Biochemist: The target is the host nuclease inhibitor protein from Rhodoblastus: MSFIAYADRTGVIGFAKKCPAGALPIARHADLERLKSQVSALARVGHDNKTLLVPGVPEAENSDQAVDAMVNFTNRVSARLQEASR

The starting minibinder is: LSSKEERAFDSFFTFLDDVYLNKGEELTEEDMEEGMRAVQKLVTYLRRENKGKDVYELIKRQKNRVKSERLKGIIEAIQIYLRRVLGLESQ

Predicted structure:
Amino acid sequence: MSFIAYADRTGVIGFAKKCPAGALPIARHADLERLKSQVSALARVGHDNKTLLVPGVPEAENSDQAVDAMVNFTNRVSARLQEASR
Amino acid sequence: LSSKEERAFDSFFTFLDDVYLNKGEELTEEDMEEGMRAVQKLVTYLRRENKGKDVYELIKRQKNRVKSERLKGIIEAIQIYLRRVLGLESQ
């Protein structure tokens, strides 16, 4: 049994056993108190309240690095899904 | 935003739209968390470059462009959160 932290359509952070339709899943953990702590740590990384940061994500030095992160994600997940279909 | 940056968002959301339209159960929550990290990296960079409003408007256009209702909902949640983080919230 596990819990999901999510951002609902109004931007409010919630916790439940299932992510509601239309909400954005943020994190998952078996222990609710640890999950709340993790989400709190993510919010503190975005200390200025103007950026959501995930711990351990290196900041980009330029546009190309940041763009590559999104392109590489799409390529990696696409390859994974194709391999699962085999 | 540059053409390269816009194409990255276009490709990202087009890919997710295709998955949700055809294979809604194939993306794991881990995959979505990885996608969030990638989006956050680009958004964080653009905010540092004083392009926060530009990226917010681009995300809004992506919501209108995608077809999956589930993805529209996910993008809407991202917009709301970004609006709060970027200080663009209005009544």

Structural biologist: All structures and binding outcomes here are computed, not measured.

Biochemist: Does the binder mutation Ala77Asn strengthen binding?

Structural biologist: No, predicted binding stays about the same. Neither residue at this helix 4 position yields a reliable binding mode, so the starting design remains the reference, our best so far.

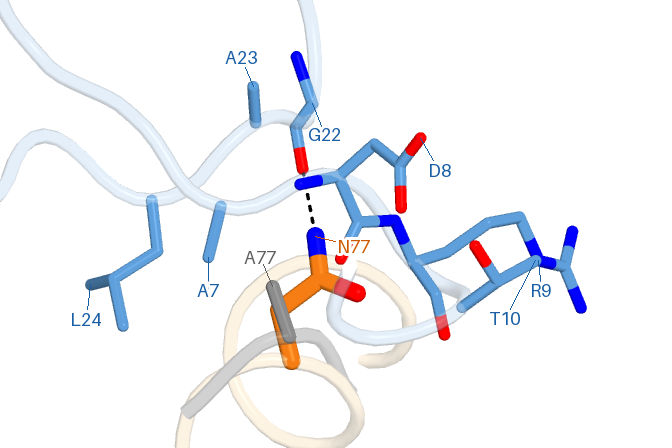
Ala77Asn near target Ala7, Asp8 and Leu24, with the old side chain gray, the new one orange and target residues blue. These views use one predicted model apiece and draw its polar contacts as dashes; the description keeps to bonds found in a majority of the models.

Biochemist: In which direction do Lys41Ile and Ala77Ser push binding?

Structural biologist: Upward, in the prediction, and a defined complex appears. On helix 2, Ile41 nestles against target Val57, Pro58 and Ala69, a nonpolar patch that plausibly suits it better than charged lysine. Ser77 hydrogen-bonds to the target backbone at Ala7 and Asp8 and contacts Leu24. Both carry forward, with their contributions unseparated.

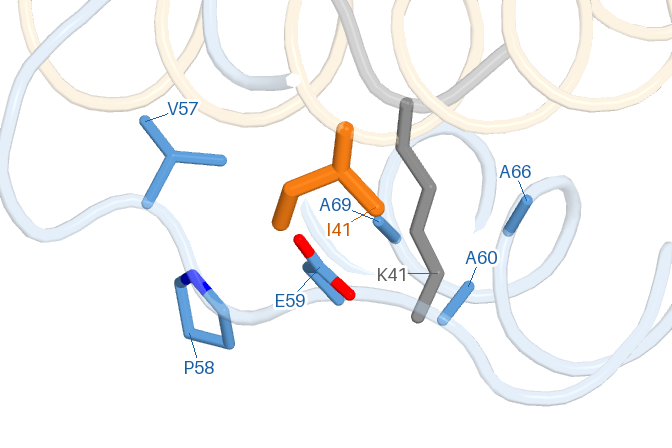
Lys41Ile beside target Val57, Pro58 and Ala69.

Biochemist: Do Glu5Pro, Phe15Ala, Glu33Ala and Ile41His improve binding?

Structural biologist: No, predicted binding worsens and the placement becomes uncertain. In the reference, Glu5 hydrogen-bonds to target Ser63, Phe15 lies against target Thr74, Val77 and Ser78, and Glu33 pairs with target Arg28. Those side chains go, proline may disturb helix 1, and histidine brings polarity to Ile41's patch. Any could contribute.

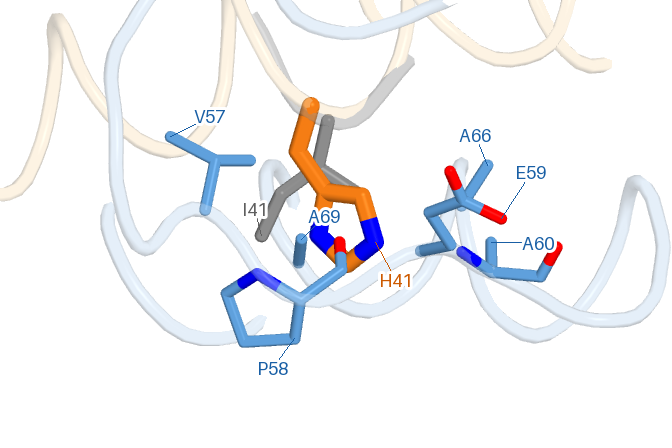
Ile41His, overlaid on the earlier pose, near target Val57, Pro58 and Ala69.

Biochemist: What is the expected outcome of Arg47Ser and Glu69Ala?

Structural biologist: Probably unchanged binding, so neither is kept. Arg47's hydrogen bond to target Asn49 gives way to a glancing contact, and Ala69 loses a faint touch on target Arg9. Neither interaction seems essential.

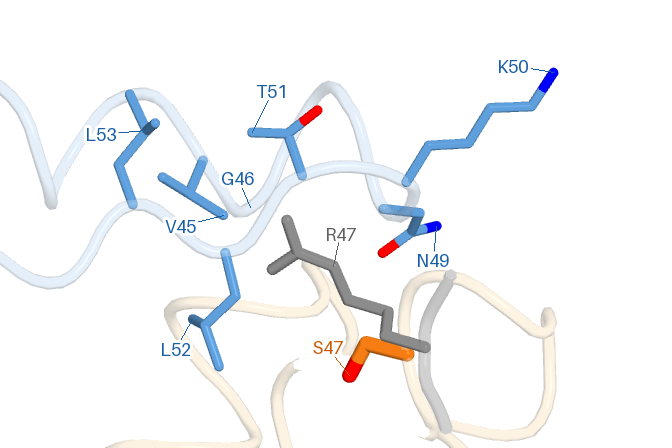
Arg47Ser beside target Asn49 and Lys50.

Biochemist: How does Gln40Phe affect the thermodynamic favourability of binding?

Structural biologist: It goes up in the model, making this the reference. Gln40, on helix 2, contacts target Val54, whereas the ring also reaches target Leu24 and Leu53. Covering more of this hydrophobic surface probably explains the gain.

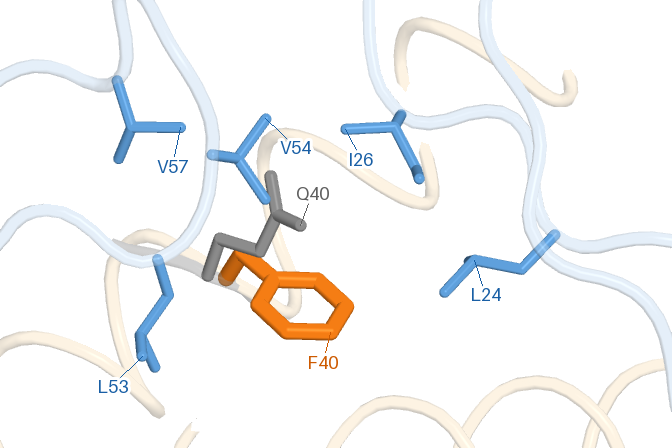
Gln40Phe among target Leu24, Leu53 and Val54.

Biochemist: Does Tyr45Leu strengthen binding?

Structural biologist: No, predicted binding gets far weaker, with no dependable docking. Tyr45, on helix 2, rests against target Ala60, Asn62, Ser63 and Ala66 and hydrogen-bonds to Ser63's backbone. Leucine lacks both ring and hydroxyl, and either loss could matter. Tyrosine stays.

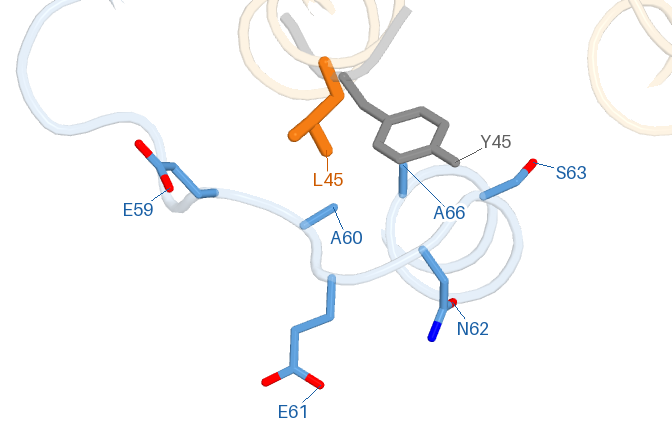
Tyr45Leu, overlaid on the earlier pose, near target Ala60, Asn62 and Ser63.

Biochemist: Which way do Glu29Phe and Ile80Val push binding?

Structural biologist: Downward, by prediction, so both are dropped. Phe29 meets target Ile4, Pro25 and Arg28, but sacrifices glutamate's salt bridge to Arg28 and hydrogen bond to the target's Cys19 backbone. Val80 keeps contact with target Arg9 and adds Gly11. The new packing may not repay the lost polar bonds, though neither mutation is isolated.

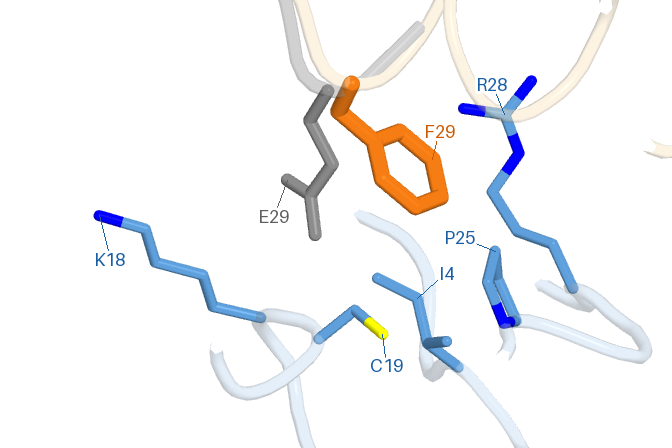
Glu29Phe near target Cys19, Pro25 and Arg28.

Biochemist: Does Gly35Met improve binding?

Structural biologist: No, it's predicted to be roughly neutral, and glycine stays. Methionine reaches from helix 2 onto target Phe73, which glycine only grazes. Losses elsewhere, including binder Phe40's contact with target Leu24, may offset that.

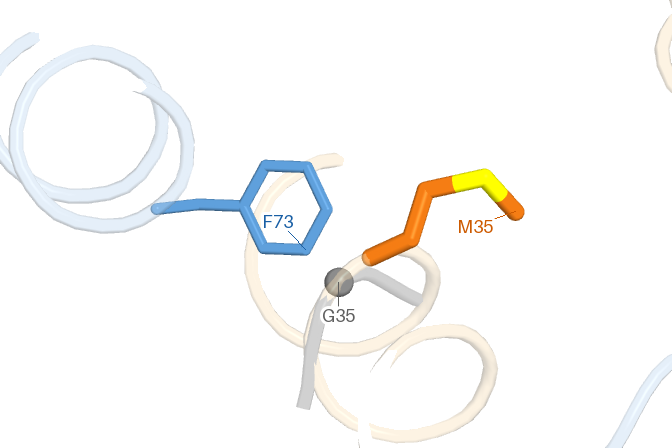
Gly35Met beside target Phe73.

Biochemist: What is the expected outcome of Glu26Leu and Arg84Lys?

Structural biologist: Probably improved binding, and both join the reference. Glu26, on helix 1, only brushes target Arg80 and Leu81, while leucine settles against Leu81. Lys84 gives up arginine's hydrogen bond to the target's Gly11 backbone and just skims Ile13. The leucine pairing is a plausible cause, but this round cannot separate the two.

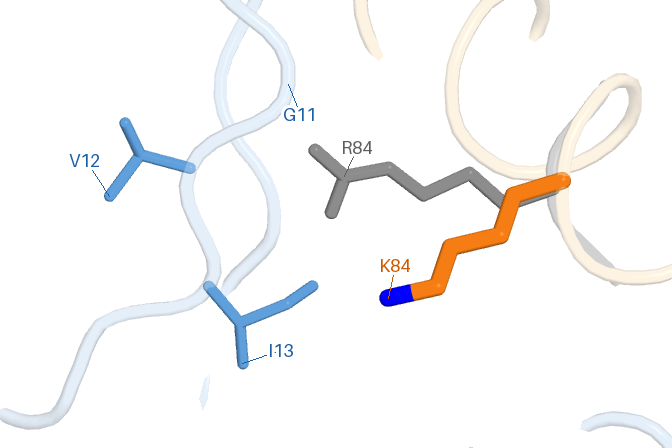
Arg84Lys near target Gly11 and Ile13.

Biochemist: How does Gly73Ile affect the favourability of binding?

Structural biologist: It falls steeply in the model, so glycine stays. Gly73, on helix 4, lightly touches target Arg9 and Gly22. Isoleucine finds no lasting contact, the binder shifts, and its Met36 and Phe40 leave target Pro25 and Leu24, respectively. There may be no room for a branched side chain.

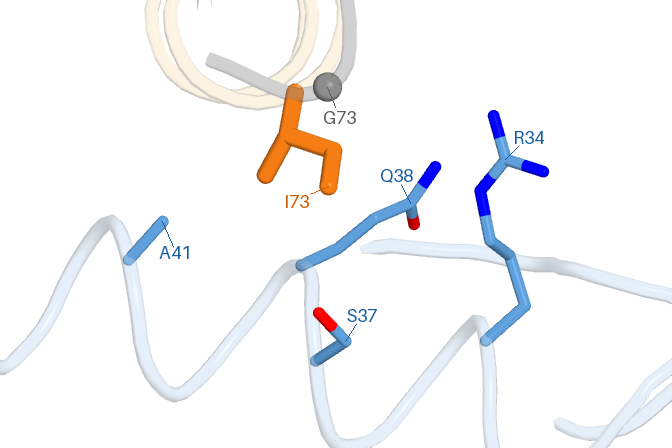
Gly73Ile, with the old binder overlaid on the new pose, near target Arg34, Ser37 and Gln38.

Biochemist: Do Arg48Lys and Gly73Asp strengthen binding?

Structural biologist: No, predicted binding gets much weaker, and neither is kept. Lys48 preserves the salt bridge to target Glu59 but loses arginine's hydrogen bond to the target's Ala60 backbone. Asp73 ends up grazing different target residues, His29 and Gln38. That again suggests crowding at binder position 73, although lysine may share the blame.

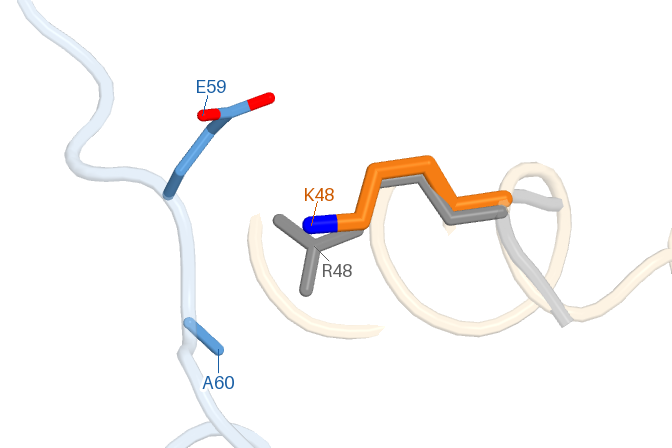
Arg48Lys, with the old binder overlaid on the new pose, near target Glu59 and Ala60.

Biochemist: In which direction do Phe9Gly, Glu29Gln, Ile74Thr and Tyr81Phe push binding?

Structural biologist: Upward, as modelled, and all four carry forward. Gly9 gives up most of the contact with target Met70. Gln29 loses the salt bridge to target Arg28 but, unlike phenylalanine earlier, keeps the hydrogen bond to target Cys19. Thr74 forms a backbone-to-backbone hydrogen bond with target Gly22, where isoleucine simply rests. Phe81 loses the hydrogen bond to target Leu53 but stays against nonpolar target Ala7, Leu24 and Ile26. No single mutation can take the credit.

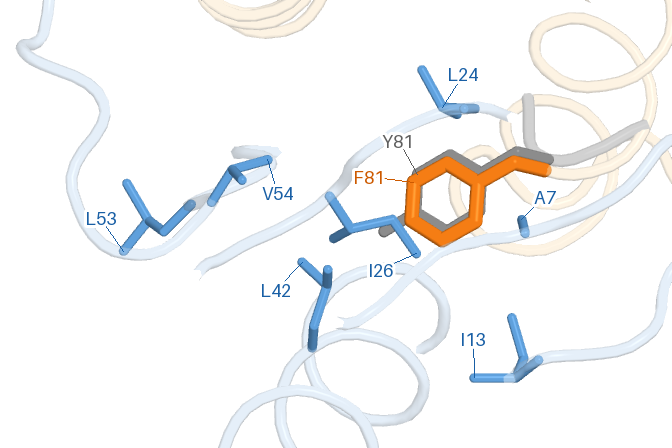
Tyr81Phe among target Ala7, Leu24, Ile26 and Leu53.

Biochemist: Does Ile78Met improve binding?

Structural biologist: Yes, in the prediction, and it joins the reference. Both side chains contact target Leu24 from helix 4, so that contact alone doesn't explain it. Flexible methionine may let neighbours settle: binder Val39 now meets target Met70, and binder Thr74 hydrogen-bonds to the target's Ala23 backbone.

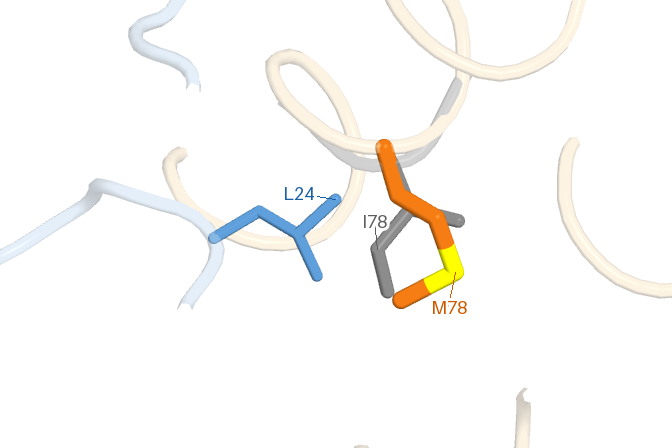
Ile78Met beside target Leu24.

Biochemist: What is the expected outcome of Lys4Glu, Met32Tyr, Glu34Ala and Phe81Tyr?

Structural biologist: Probably greatly diminished binding, with no reliable placement, so the reference stands. Glu4 puts a like charge where lysine pairs with target Asp64, and Ala34 cannot keep the salt bridge to target Arg76. Tyr32 adds bulk where methionine skims target Pro25, and Tyr81 returns a hydroxyl to a hydrophobic pocket. The lost charge pairs are plausible but unproven causes.

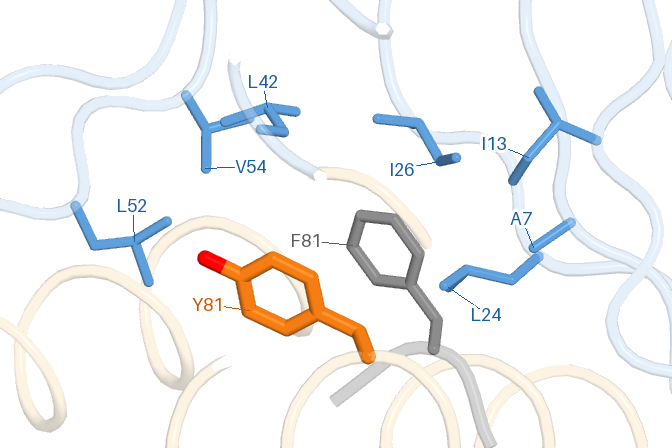
Phe81Tyr, overlaid on the earlier pose, among target Ala7, Ile13, Leu24, Ile26 and Leu42.

Biochemist: How do Gly9Tyr, Phe15Val, Glu33Ala and Arg48Phe affect the favourability of binding?

Structural biologist: It drops sharply in the model, and none is kept. Tyr9 restores packing against target Met70, but the smaller Val15 no longer reaches target Phe73. Ala33 loses the salt bridge to target Arg28, and Phe48 trades bonds to target Glu59 and Ala60 for contact with the target's Asn49 to Leu52 loop. Lost charge pairing and thinner hydrophobic cover may both contribute.

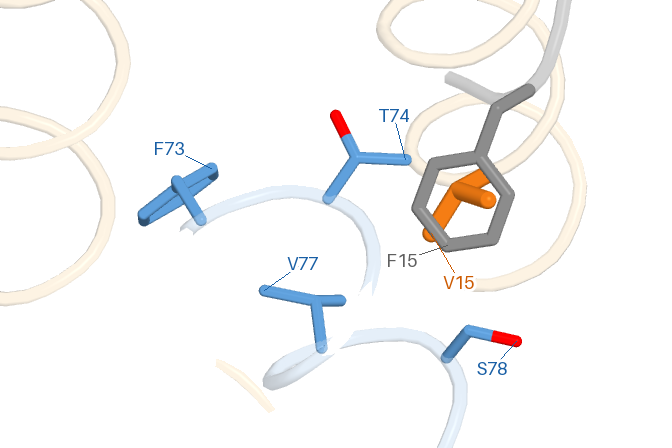
Phe15Val near target Phe73, Thr74, Val77 and Ser78.

Biochemist: Does Leu16Val strengthen binding?

Structural biologist: No, predicted binding gets far weaker. Leu16 sits against target Phe73, which the shorter valine hardly reaches, and binder Phe40 loses target Val57. Valine also favours helices less and may unsettle helix 1, though the contacts only partly explain so large a drop.

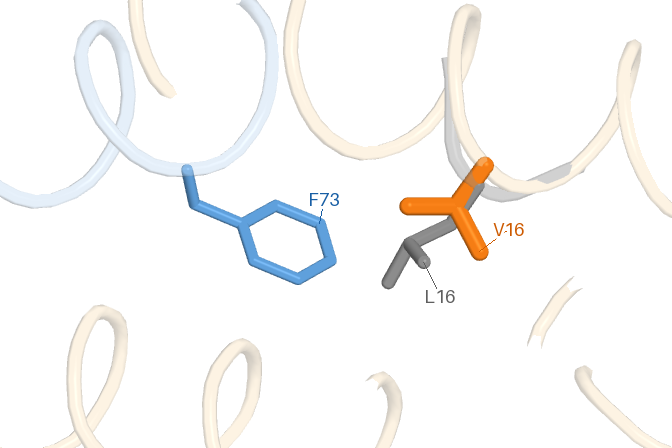
Leu16Val beside target Phe73.

Biochemist: Which design is best overall?

Structural biologist: The reference from the Ile78Met round, with a confidently modelled interface and far better predicted binding than the start. It carries Phe9Gly, Glu26Leu, Glu29Gln, Gln40Phe, Lys41Ile, Ile74Thr, Ala77Ser, Ile78Met, Tyr81Phe and Arg84Lys.

Its sequence is: LSSKEERAGDSFFTFLDDVYLNKGELLTQEDMEEGMRAVFILVTYLRRENKGKDVYELIKRQKNRVKSERLKGTIESMQIFLRKVLGLESQ

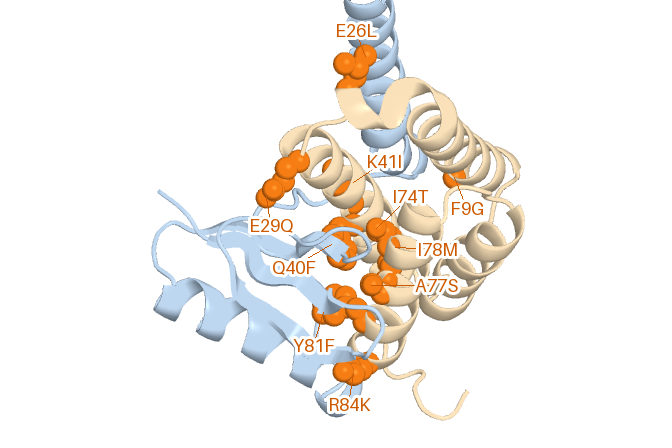
The final complex, with the target pale blue, the binder pale orange and side chains that differ from the start as orange spheres.

Biochemist: What does this target want from a binder?

Structural biologist: The predictions favour broad hydrophobic cover. Single mutations support binder Leu16 against target Phe73, Phe40 and Met78 against target Leu24, and Tyr45 with its hydrogen bond to target Ser63. Grouped mutations suggest nonpolar side chains at binder positions 15, 26, 41 and 81, and a small hydrogen-bonding serine at 77. They also favour keeping binder Lys4, Glu33, Glu34 and Arg48 paired with target Asp64, Arg28, Arg76 and Glu59, respectively.

On the binder, the predictions argue against enlarging Gly73, shortening Leu16 or Tyr45, and stripping away those salt bridges.